# Mutating an antibody against an Acinetobacter SinR family protein

The surface covered by this antibody ran across helices, strands and connecting loops of a SinR family protein from Acinetobacter. It mixed acidic side chains with polar and greasy ones. Nothing was tested at the bench: the structures and all changes in binding were computed predictions.

The target, possibly one domain of the full protein: MNFLIIYNTPHKQNLIEIDKLIQDFEIFQRINESSWIVHSENSATLIKNELSNRMGISDSILVFEITRKWAVANAIDLGDWLEHNQ

The starting antibody Fv: VH: QVQLVQSGAEVKKPGSSVKVSCKASGGLFLSQHMGWVRQAPGQGLEWVGSVKAANGKTNYARKFQGRVTITADKSSNIAYMELTSLRFEDTAVYYCARIRFKRLPPPTRKRYKVKVVWGQGTTVTVSS VL: QSALTQPPSASGSPGQSVTISCTGTYNDIEDFDYVSWYQQHAGKVPKLMIFEVSRRPSGVPDRFSGSKSGNTASLTVSGLQAEDEADYYCSSIDIKTRQMVFGGGTKLTVL

Modelled complex:
Amino acid sequence: MNFLIIYNTPHKQNLIEIDKLIQDFEIFQRINESSWIVHSENSATLIKNELSNRMGISDSILVFEITRKWAVANAIDLGDWLEHNQ
Amino acid sequence: QVQLVQSGAEVKKPGSSVKVSCKASGGLFLSQHMGWVRQAPGQGLEWVGSVKAANGKTNYARKFQGRVTITADKSSNIAYMELTSLRFEDTAVYYCARIRFKRLPPPTRKRYKVKVVWGQGTTVTVSS
Amino acid sequence: QSALTQPPSASGSPGQSVTISCTGTYNDIEDFDYVSWYQQHAGKVPKLMIFEVSRRPSGVPDRFSGSKSGNTASLTVSGLQAEDEADYYCSSIDIKTRQMVFGGGTKLTVL
Repeated sequence: MNFLIIYNTPHKQNLIEIDKLIQDFEIFQRINESSWIVHSENSATLIKNELSNRMGISDSILVFEITRKWAVANAIDLGDWLEHNQ
Repeated sequence: QVQLVQSGAEVKKPGSSVKVSCKASGGLFLSQHMGWVRQAPGQGLEWVGSVKAANGKTNYARKFQGRVTITADKSSNIAYMELTSLRFEDTAVYYCARIRFKRLPPPTRKRYKVKVVWGQGTTVTVSS
Repeated sequence: QSALTQPPSASGSPGQSVTISCTGTYNDIEDFDYVSWYQQHAGKVPKLMIFEVSRRPSGVPDRFSGSKSGNTASLTVSGLQAEDEADYYCSSIDIKTRQMVFGGGTKLTVL
């Protein structure tokens, strides 16, 4: 399953640290500085729980399961990634 | 960076069991593929088996099938290897290894990057 | 299946170069992209010298180098020193099973 992860923080250093942690996923794709797609066999809740161990007090994490029905514009590399990692 | 710390040395009698632990710190535990490798005195390195931390799926070397159980505890970030019906030849240093696979985008010839991190080893001695 | 084959021994004189081979079988270890080399002195734990065929961890001297051709990986130790006398093991990953595979080891003697 693919999951969209969004991390909101007032502290840019926290984005850098969460990005490093997300790079530990076997299959991931960075969308922008604060959002990623990962492929995982785990639930959104378990993914959120593991990431939230490193959260700052003012931070928030959103994790959404993504369906196989997707569309992109001006993001051909992300579209190719989604096609390849179903 | 990921670090692996293993439990201390064990002395066991033949026919008993041993359970070695491996605590991972750093990285995402759920993304880890935790393997076990042993080395008997004067021998080479030998694969025992592995567990995928994300789903608990195991893969055991044929030699150990039926005697080994490898598990991962998500709540504590600890992997375990239990070996039962111990024999004198099971005397060895047992290493845990974290194996990280990162999928490279096509059309690369190399489909993965792979990194291995080792624990410090746990000596298991089987004697009467 | 996938024993990695190493010569049981190798030797060289101080200052020479020695190459140790590691040959895979027809089990497809993905063109040998994941070969690692370990050095083990008598009574010590193995030390990683080379990973991903040719990469050195920090602290490993550049006189240790790795390469591959086909199903054969090679470790080259140049400028041999007495402390290089050790056992050397290759390893790789069988991508299909995601298991580590090990060679039988090569005893390097410095003459």

Residues were numbered sequentially along each chain, not by an antibody scheme. Each mutant was built from and compared with the best design so far, called the reference. The first reference was the starting antibody, which the model could not place on the target with confidence.

## Heavy-chain Leu28 to Ala, Leu30 to Gln and Arg100 to Glu; light-chain Arg98 to Leu

This mutant scored below the reference and was dropped. Neither design had a reliable pose, so contacts could not explain the result. The mutations removed hydrophobic bulk from CDR-H1 and positive charge from CDR-H3 and CDR-L3, and either loss may have mattered.

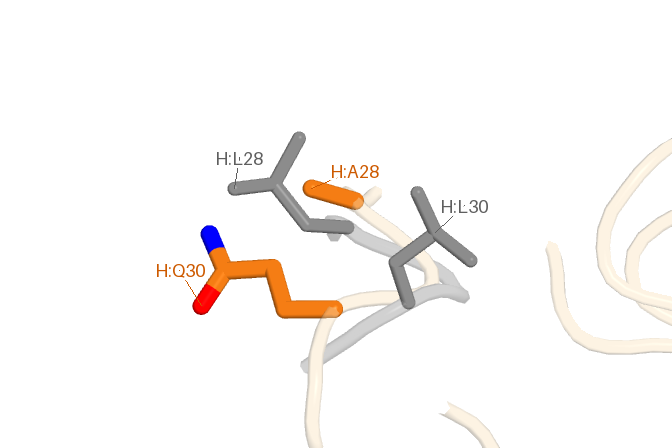
Heavy-chain Leu28 to Ala and Leu30 to Gln, with the old binder laid onto the new pose; close-ups show old side chains in gray, new ones in orange and target residues in blue, though none is near enough here. Only one of the repeated predictions is pictured each time, with dashes for its possible hydrogen bonds; the text follows the consensus of the predictions, so the two can differ.

## Heavy-chain Gly27 to Arg

Predicted binding was reduced, and Gly27 stayed. Arginine brought a long, charged side chain to a flexible spot in CDR-H1, but with the placement still uncertain, no contact could be blamed.

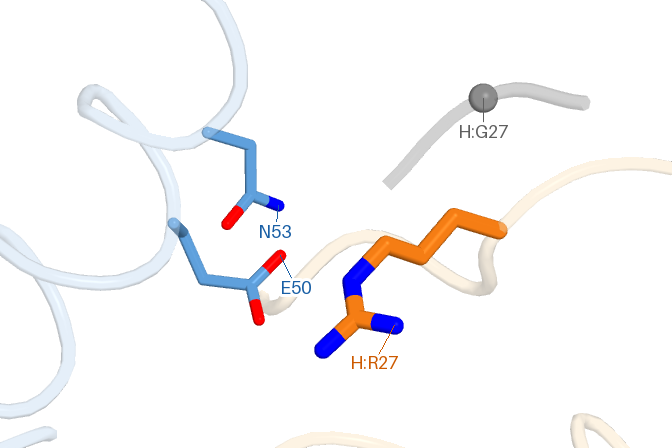
Heavy-chain Gly27 to Arg near target Glu50 and Asn53, with the old binder laid onto the new pose.

## Heavy-chain Phe101 to Gln

Glutamine at this CDR-H3 position made a poorer predicted binder and was rejected. The loss of an aromatic ring was a possible cause, although neither design docked reliably enough to show it.

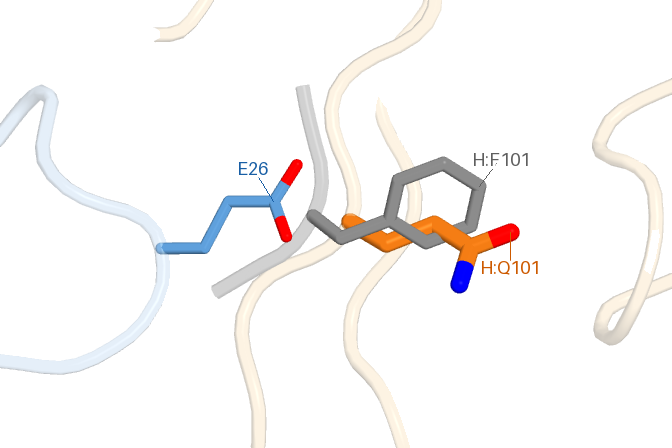
Heavy-chain Phe101 to Gln, with target Glu26.

## Heavy-chain Ser31 to Pro

Predicted binding was essentially unchanged. Proline restricts the backbone, but putting it in CDR-H1 did not settle the antibody onto the target, and the reference kept its serine.

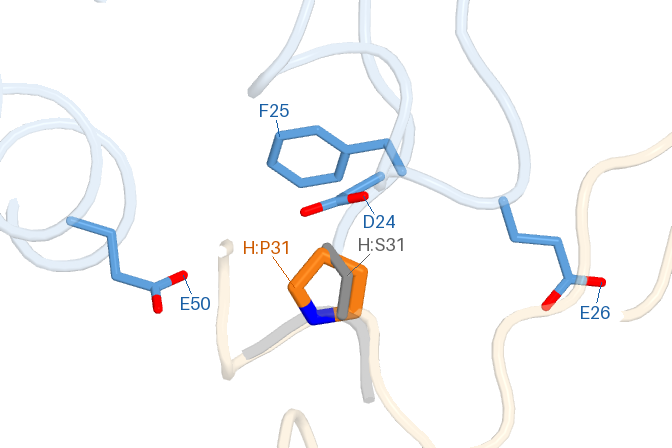
Heavy-chain Ser31 to Pro, with target Asp24, Phe25, Glu26 and Glu50.

## Heavy-chain Lys102 to Asn

This CDR-H3 mutation was predicted to boost binding, and the mutant became the reference. A well-defined pose appeared, with Asn102 hydrogen-bonded to the backbone of target Gln23 and Phe25, where a helix gave way to a loop.

Asparagine holds a hydrogen-bond donor and acceptor on a short side chain. It plausibly suited this exposed backbone better than a long, flexible lysine did.

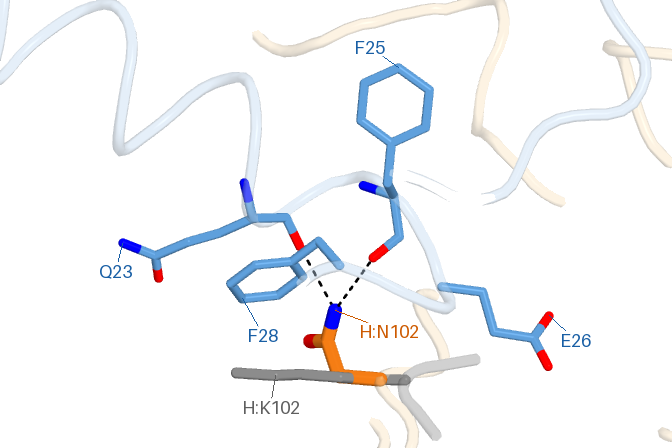
Heavy-chain Lys102 to Asn, with target Gln23, Phe25, Glu26 and Phe28.

## Heavy-chain Ser31 to Lys and Tyr112 to Phe

The pair scored far below the reference and was discarded. Ser31 had rested against target Asp24, while Tyr112 in CDR-H3 had only grazed target Glu26. The mutant could no longer be placed reliably.

Lysine might seem a natural partner for an aspartate, but it may have been too long for the space. The loss of the tyrosine hydroxyl could also have contributed.

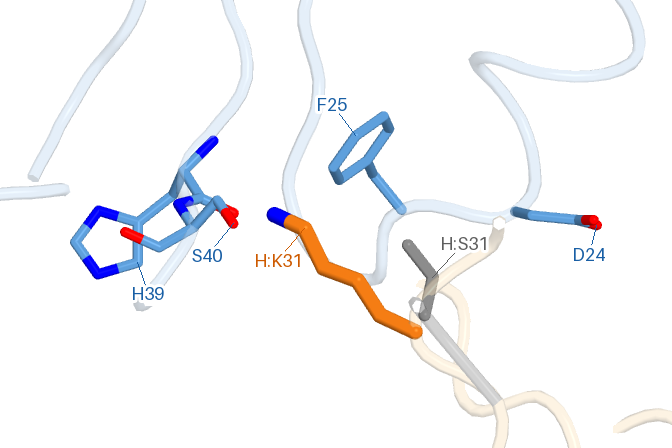
Heavy-chain Ser31 to Lys, laid onto the reference pose, with target Asp24, Phe25, His39 and Ser40.

## Heavy-chain Ala54 to Leu and Arg103 to Asp

By the model, this mutant was much less likely to bind, and the reference stood. Ala54 in CDR-H2 had brushed target Glu41 and Asn42. Arg103 in CDR-H3 had made a backbone-to-backbone hydrogen bond with target Glu26, lain against Ile27 and hydrogen-bonded to Asn85. No dependable pose survived the mutations.

Aspartate could in principle keep the backbone bond, but it lacks arginine's reach and would bring negative charge toward an acidic patch. That was a plausible cause, though Leu54 may also have crowded the target's loop.

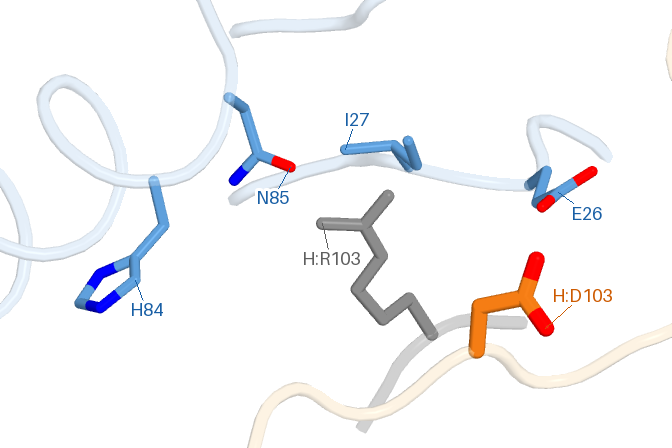
Heavy-chain Arg103 to Asp, laid onto the reference pose, with target Glu26, Ile27, His84 and Asn85.

## Heavy-chain Leu30 to Ile, Gln32 to Phe, Ala54 to Asp and Arg100 to Lys

Predicted binding improved, and all four mutations were carried forward. Leu30 had touched target Asn42 and Glu50. Ile30 kept those neighbors, added a backbone hydrogen bond to Asn42 and reached Leu46 and Ile47, so its branched shape appeared to fit the greasy side of that helix.

Phe32 leaned on target Asp24, whereas Gln32 had made no lasting contact. Asp54 sat more firmly against target Glu41 than alanine had. Lys100 kept the arginine's salt bridge to Asp24, though not its packing.

Elsewhere, heavy-chain Ser31 met target Phe25, and heavy-chain Lys74, in the framework, hydrogen-bonded to Asn42. Heavy-chain Leu28 lost touch with target Leu21, and heavy-chain Lys52 lost a salt bridge to Glu41. With so much changing at once, no single mutation could be credited.

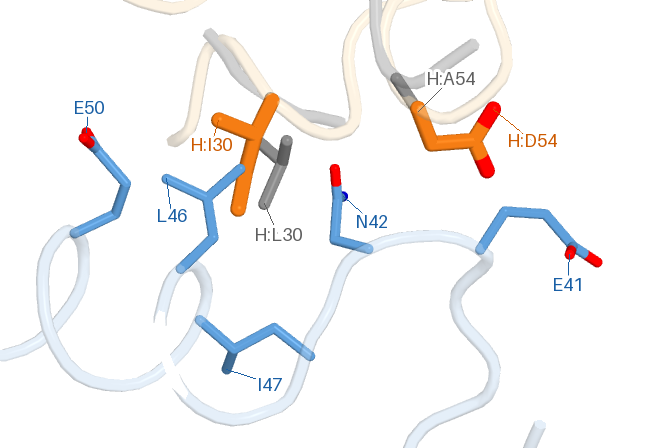
Heavy-chain Leu30 to Ile and Ala54 to Asp, with target Glu41, Asn42, Leu46, Ile47 and Glu50.

## Heavy-chain Ser31 to Val

Valine gave a better predicted binder, which took over as the reference. Like serine, it nestled against target Asp24 and Phe25, so the gain came without new partners. A compact hydrophobic side chain probably complemented the phenylalanine ring better than a hydroxyl, without needing the room that lysine would.

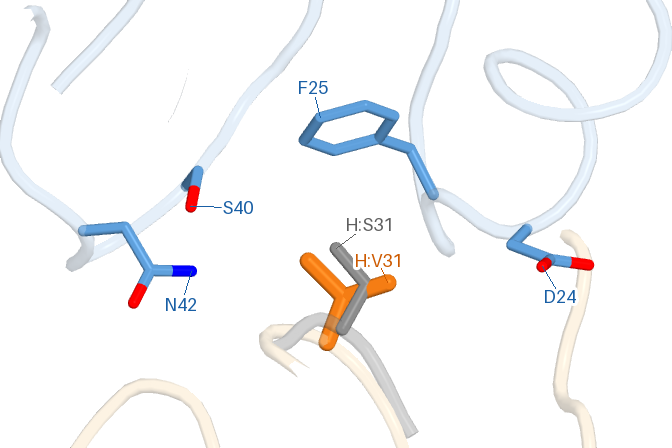
Heavy-chain Ser31 to Val, with target Asp24, Phe25, Ser40 and Asn42.

## Heavy-chain Phe101 to Tyr

This mutant scored about level with the reference and was not adopted. Both rings lay against target Glu26, and the added hydroxyl found no partner. Together with the earlier glutamine result, this suggested that the ring was the useful feature.

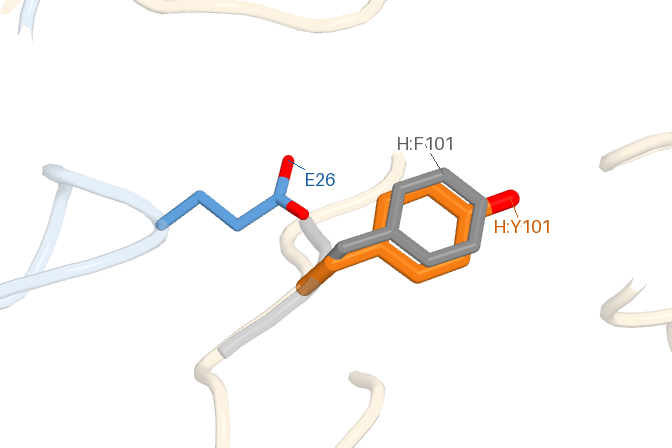
Heavy-chain Phe101 to Tyr, with target Glu26.

## Heavy-chain Ile30 to Leu, Phe32 to Tyr, Asp54 to Ala and Asn102 to Lys

These mutations were predicted to diminish binding sharply, and none was kept. Three restored starting residues. Leu30 gave up the packing on target Leu46 and Ile47 and the backbone bond to Asn42, while Ala54 only skimmed Glu41 and Asn42. Lys102 still bonded to the backbone of target Gln23 and now touched Phe28, but lost the bond to Phe25. Heavy-chain Asn55 and Lys74 also let go of target Glu41 and Asn42, respectively.

There were gains too. Tyr32 added a hydrogen bond to target Asp24, heavy-chain Lys100 packed against that same residue, and heavy-chain Lys52 recovered its salt bridge to Glu41. These apparently could not offset the losses, although the individual effects remained entangled.

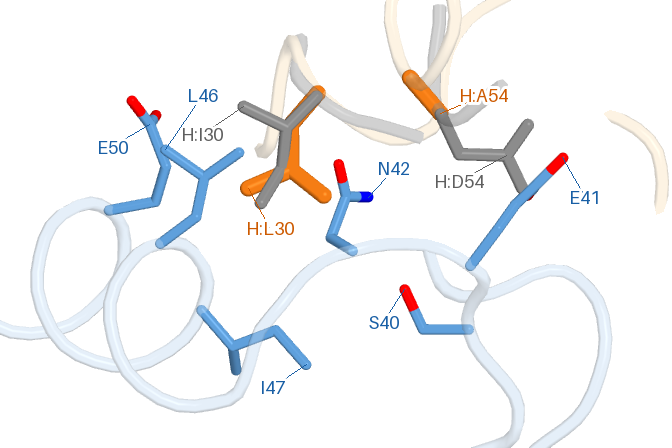
Heavy-chain Ile30 to Leu and Asp54 to Ala, with target Ser40, Glu41, Asn42, Leu46, Ile47 and Glu50.

## Heavy-chain Met34 to Ile

The model found this mutant about as likely to bind as the reference, so Met34 remained. Neither hydrophobic side chain at this CDR-H1 position made a steady contact with the target.

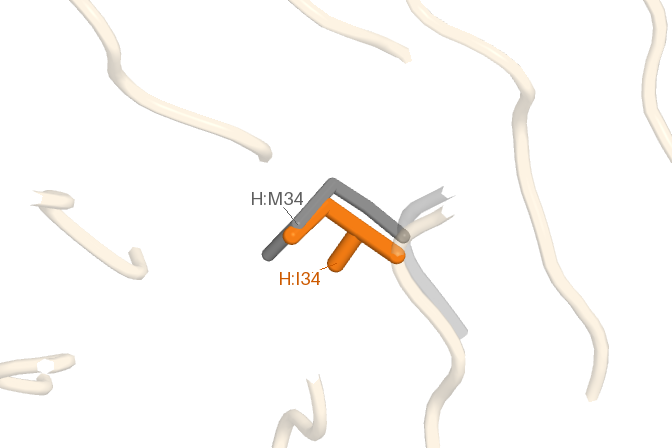
Heavy-chain Met34 to Ile, with no target residue near enough to draw.

## Heavy-chain Thr108 to Ser

Predicted binding hardly moved, and threonine was retained. Removing a methyl group here altered a part of CDR-H3 that did not consistently engage the target before or after.

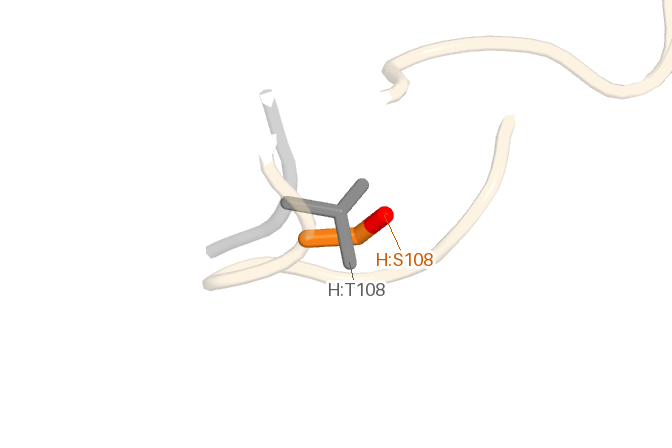
Heavy-chain Thr108 to Ser, with no target residue within drawing range.

## Heavy-chain Phe101 to Tyr and Tyr112 to Trp

The double mutant scored on a par with the reference and was set aside. Tyr101 preserved the packing on target Glu26. Tyr112 had by now also packed on Glu26, but the larger tryptophan made only glancing contact, so extra ring area brought no evident benefit.

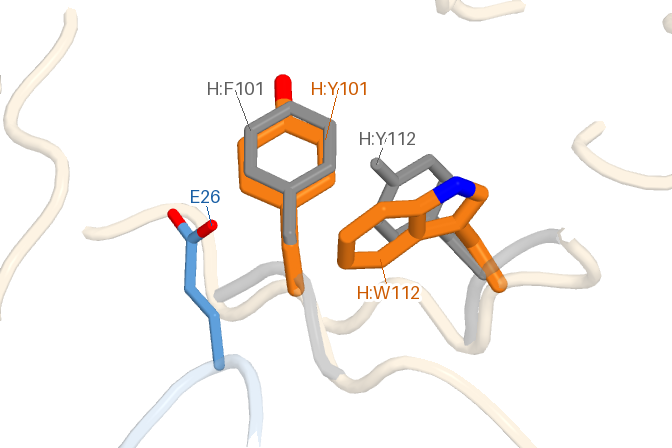
Heavy-chain Phe101 to Tyr and Tyr112 to Trp, with target Glu26.

## Heavy-chain Tyr112 to Trp

On its own, tryptophan left predicted binding about the same, and the reference was unchanged. Its contact with target Glu26 was again lighter than tyrosine's. Over in CDR-H2, heavy-chain Asp54 gained packing and hydrogen bonding with target Ser40, plus a bond to the backbone of Glu41, yet these brought no net advantage.

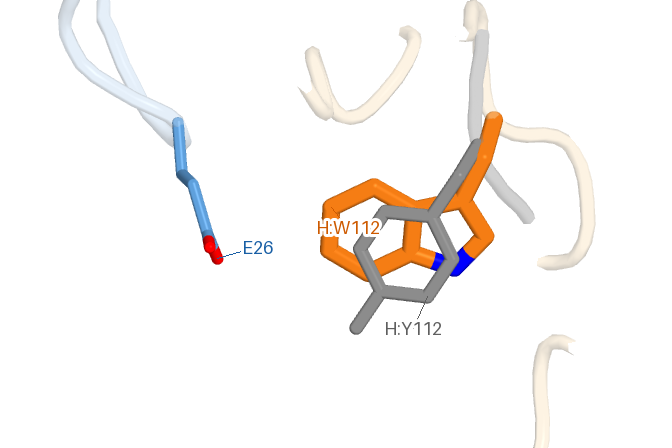
Heavy-chain Tyr112 to Trp, with target Glu26.

## Heavy-chain Gly27 to Tyr, Lys100 to His and Phe101 to Lys; light-chain Arg98 to Lys

This combination was a far poorer predicted binder and was abandoned. In the reference, Gly27 had lain just within reach of target Leu21 and Asp24, and Lys100 had formed a salt bridge with Asp24. Phe101 had packed on target Glu26, which also paired with light-chain Arg98. The mutant had no trustworthy pose.

Histidine is shorter than lysine and mostly neutral, so it probably weakened the pairing with Asp24. Added bulk at position 27 and ring loss at 101 each echoed an earlier setback, and lysine at light-chain 98 kept the charge but changed its geometry. Any of these could have contributed.

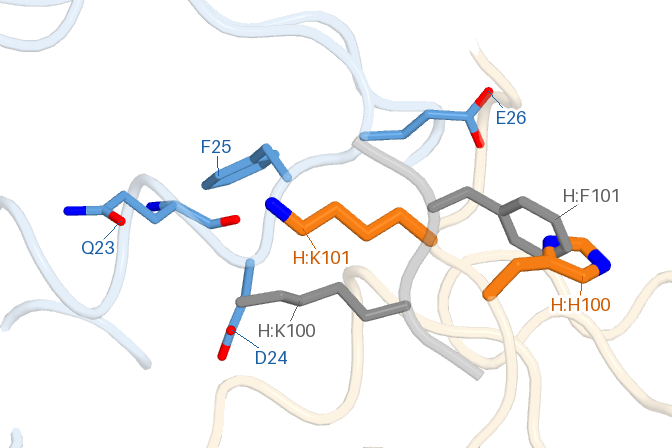
Heavy-chain Phe101 to Lys and Lys100 to His, laid onto the reference pose, with target Gln23, Asp24, Phe25 and Glu26.

## Heavy-chain Lys52 to Ser and Tyr112 to Trp

The mutant scored above the reference, and both mutations were kept. Lys52 in CDR-H2 had only grazed target Glu26, and Ser52 made no steady contact. Trp112 now packed on Glu26, as tyrosine had, and heavy-chain Asp54 again engaged target Ser40 and the backbone of Glu41.

Tryptophan alone had produced those Asp54 contacts without a benefit, which pointed to Ser52, at least in this pairing. Trimming an underused lysine may have let the larger ring settle, though the contacts did not establish this.

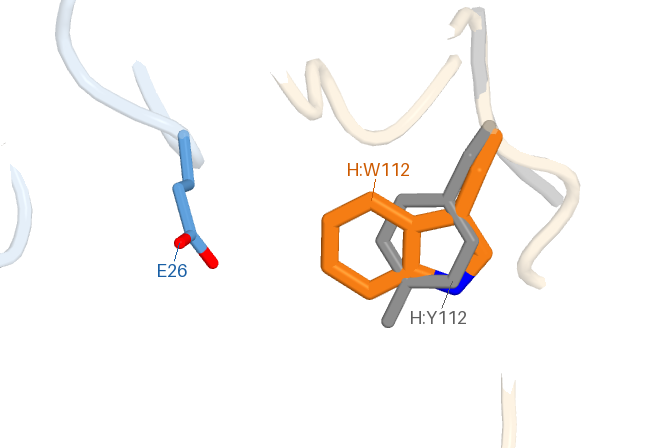
Heavy-chain Tyr112 to Trp, with target Glu26.

## The final design and the target's preferences

That last mutant was the best overall and a far better predicted binder than the start, with a confidently modelled interface. It carried heavy-chain Ile30, Val31, Phe32, Ser52, Asp54, Lys100, Asn102 and Trp112.

Its sequence: VH: QVQLVQSGAEVKKPGSSVKVSCKASGGLFIVFHMGWVRQAPGQGLEWVGSVSADNGKTNYARKFQGRVTITADKSSNIAYMELTSLRFEDTAVYYCARIKFNRLPPPTRKRWKVKVVWGQGTTVTVSS VL: QSALTQPPSASGSPGQSVTISCTGTYNDIEDFDYVSWYQQHAGKVPKLMIFEVSRRPSGVPDRFSGSKSGNTASLTVSGLQAEDEADYYCSSIDIKTRQMVFGGGTKLTVL

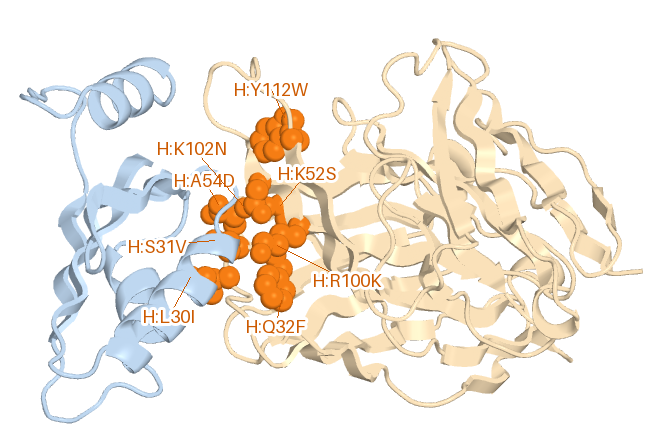
The whole final complex, with the target in pale blue, the binder in pale orange and side chains that differ from the start as orange spheres.

The predictions favored positive charges and rings around the target's acidic Asp24 and Glu26. Heavy-chain Lys100 paired with Asp24 and light-chain Arg98 with Glu26, while aromatic side chains at heavy-chain 101 and 112 packed on Glu26. Between them, the short amide of heavy-chain Asn102 bonded to the backbone of target Gln23 and Phe25. Heavy-chain Arg103 joined backbone to backbone with Glu26 and lay on Ile27.

Aliphatic side chains were favored in CDR-H1. Heavy-chain Leu28 covered target Phe25 and Leu51, Ile30 reached Leu46 and Ile47, and the compact Val31 sat against Asp24 and Phe25. The target's stretch from Ser40 to Asn42 took polar partners, chiefly heavy-chain Asp54, supported by Asn55 and Lys74, with a small serine preferred nearby at 52.

The predictions argued against arginine at heavy-chain 27 and against losing the ring at 101. More tentatively, since these mutations came in groups, they disfavored lysine at heavy-chain 31, leucine at 54, and removing or reversing the positive charge at 100 or 103.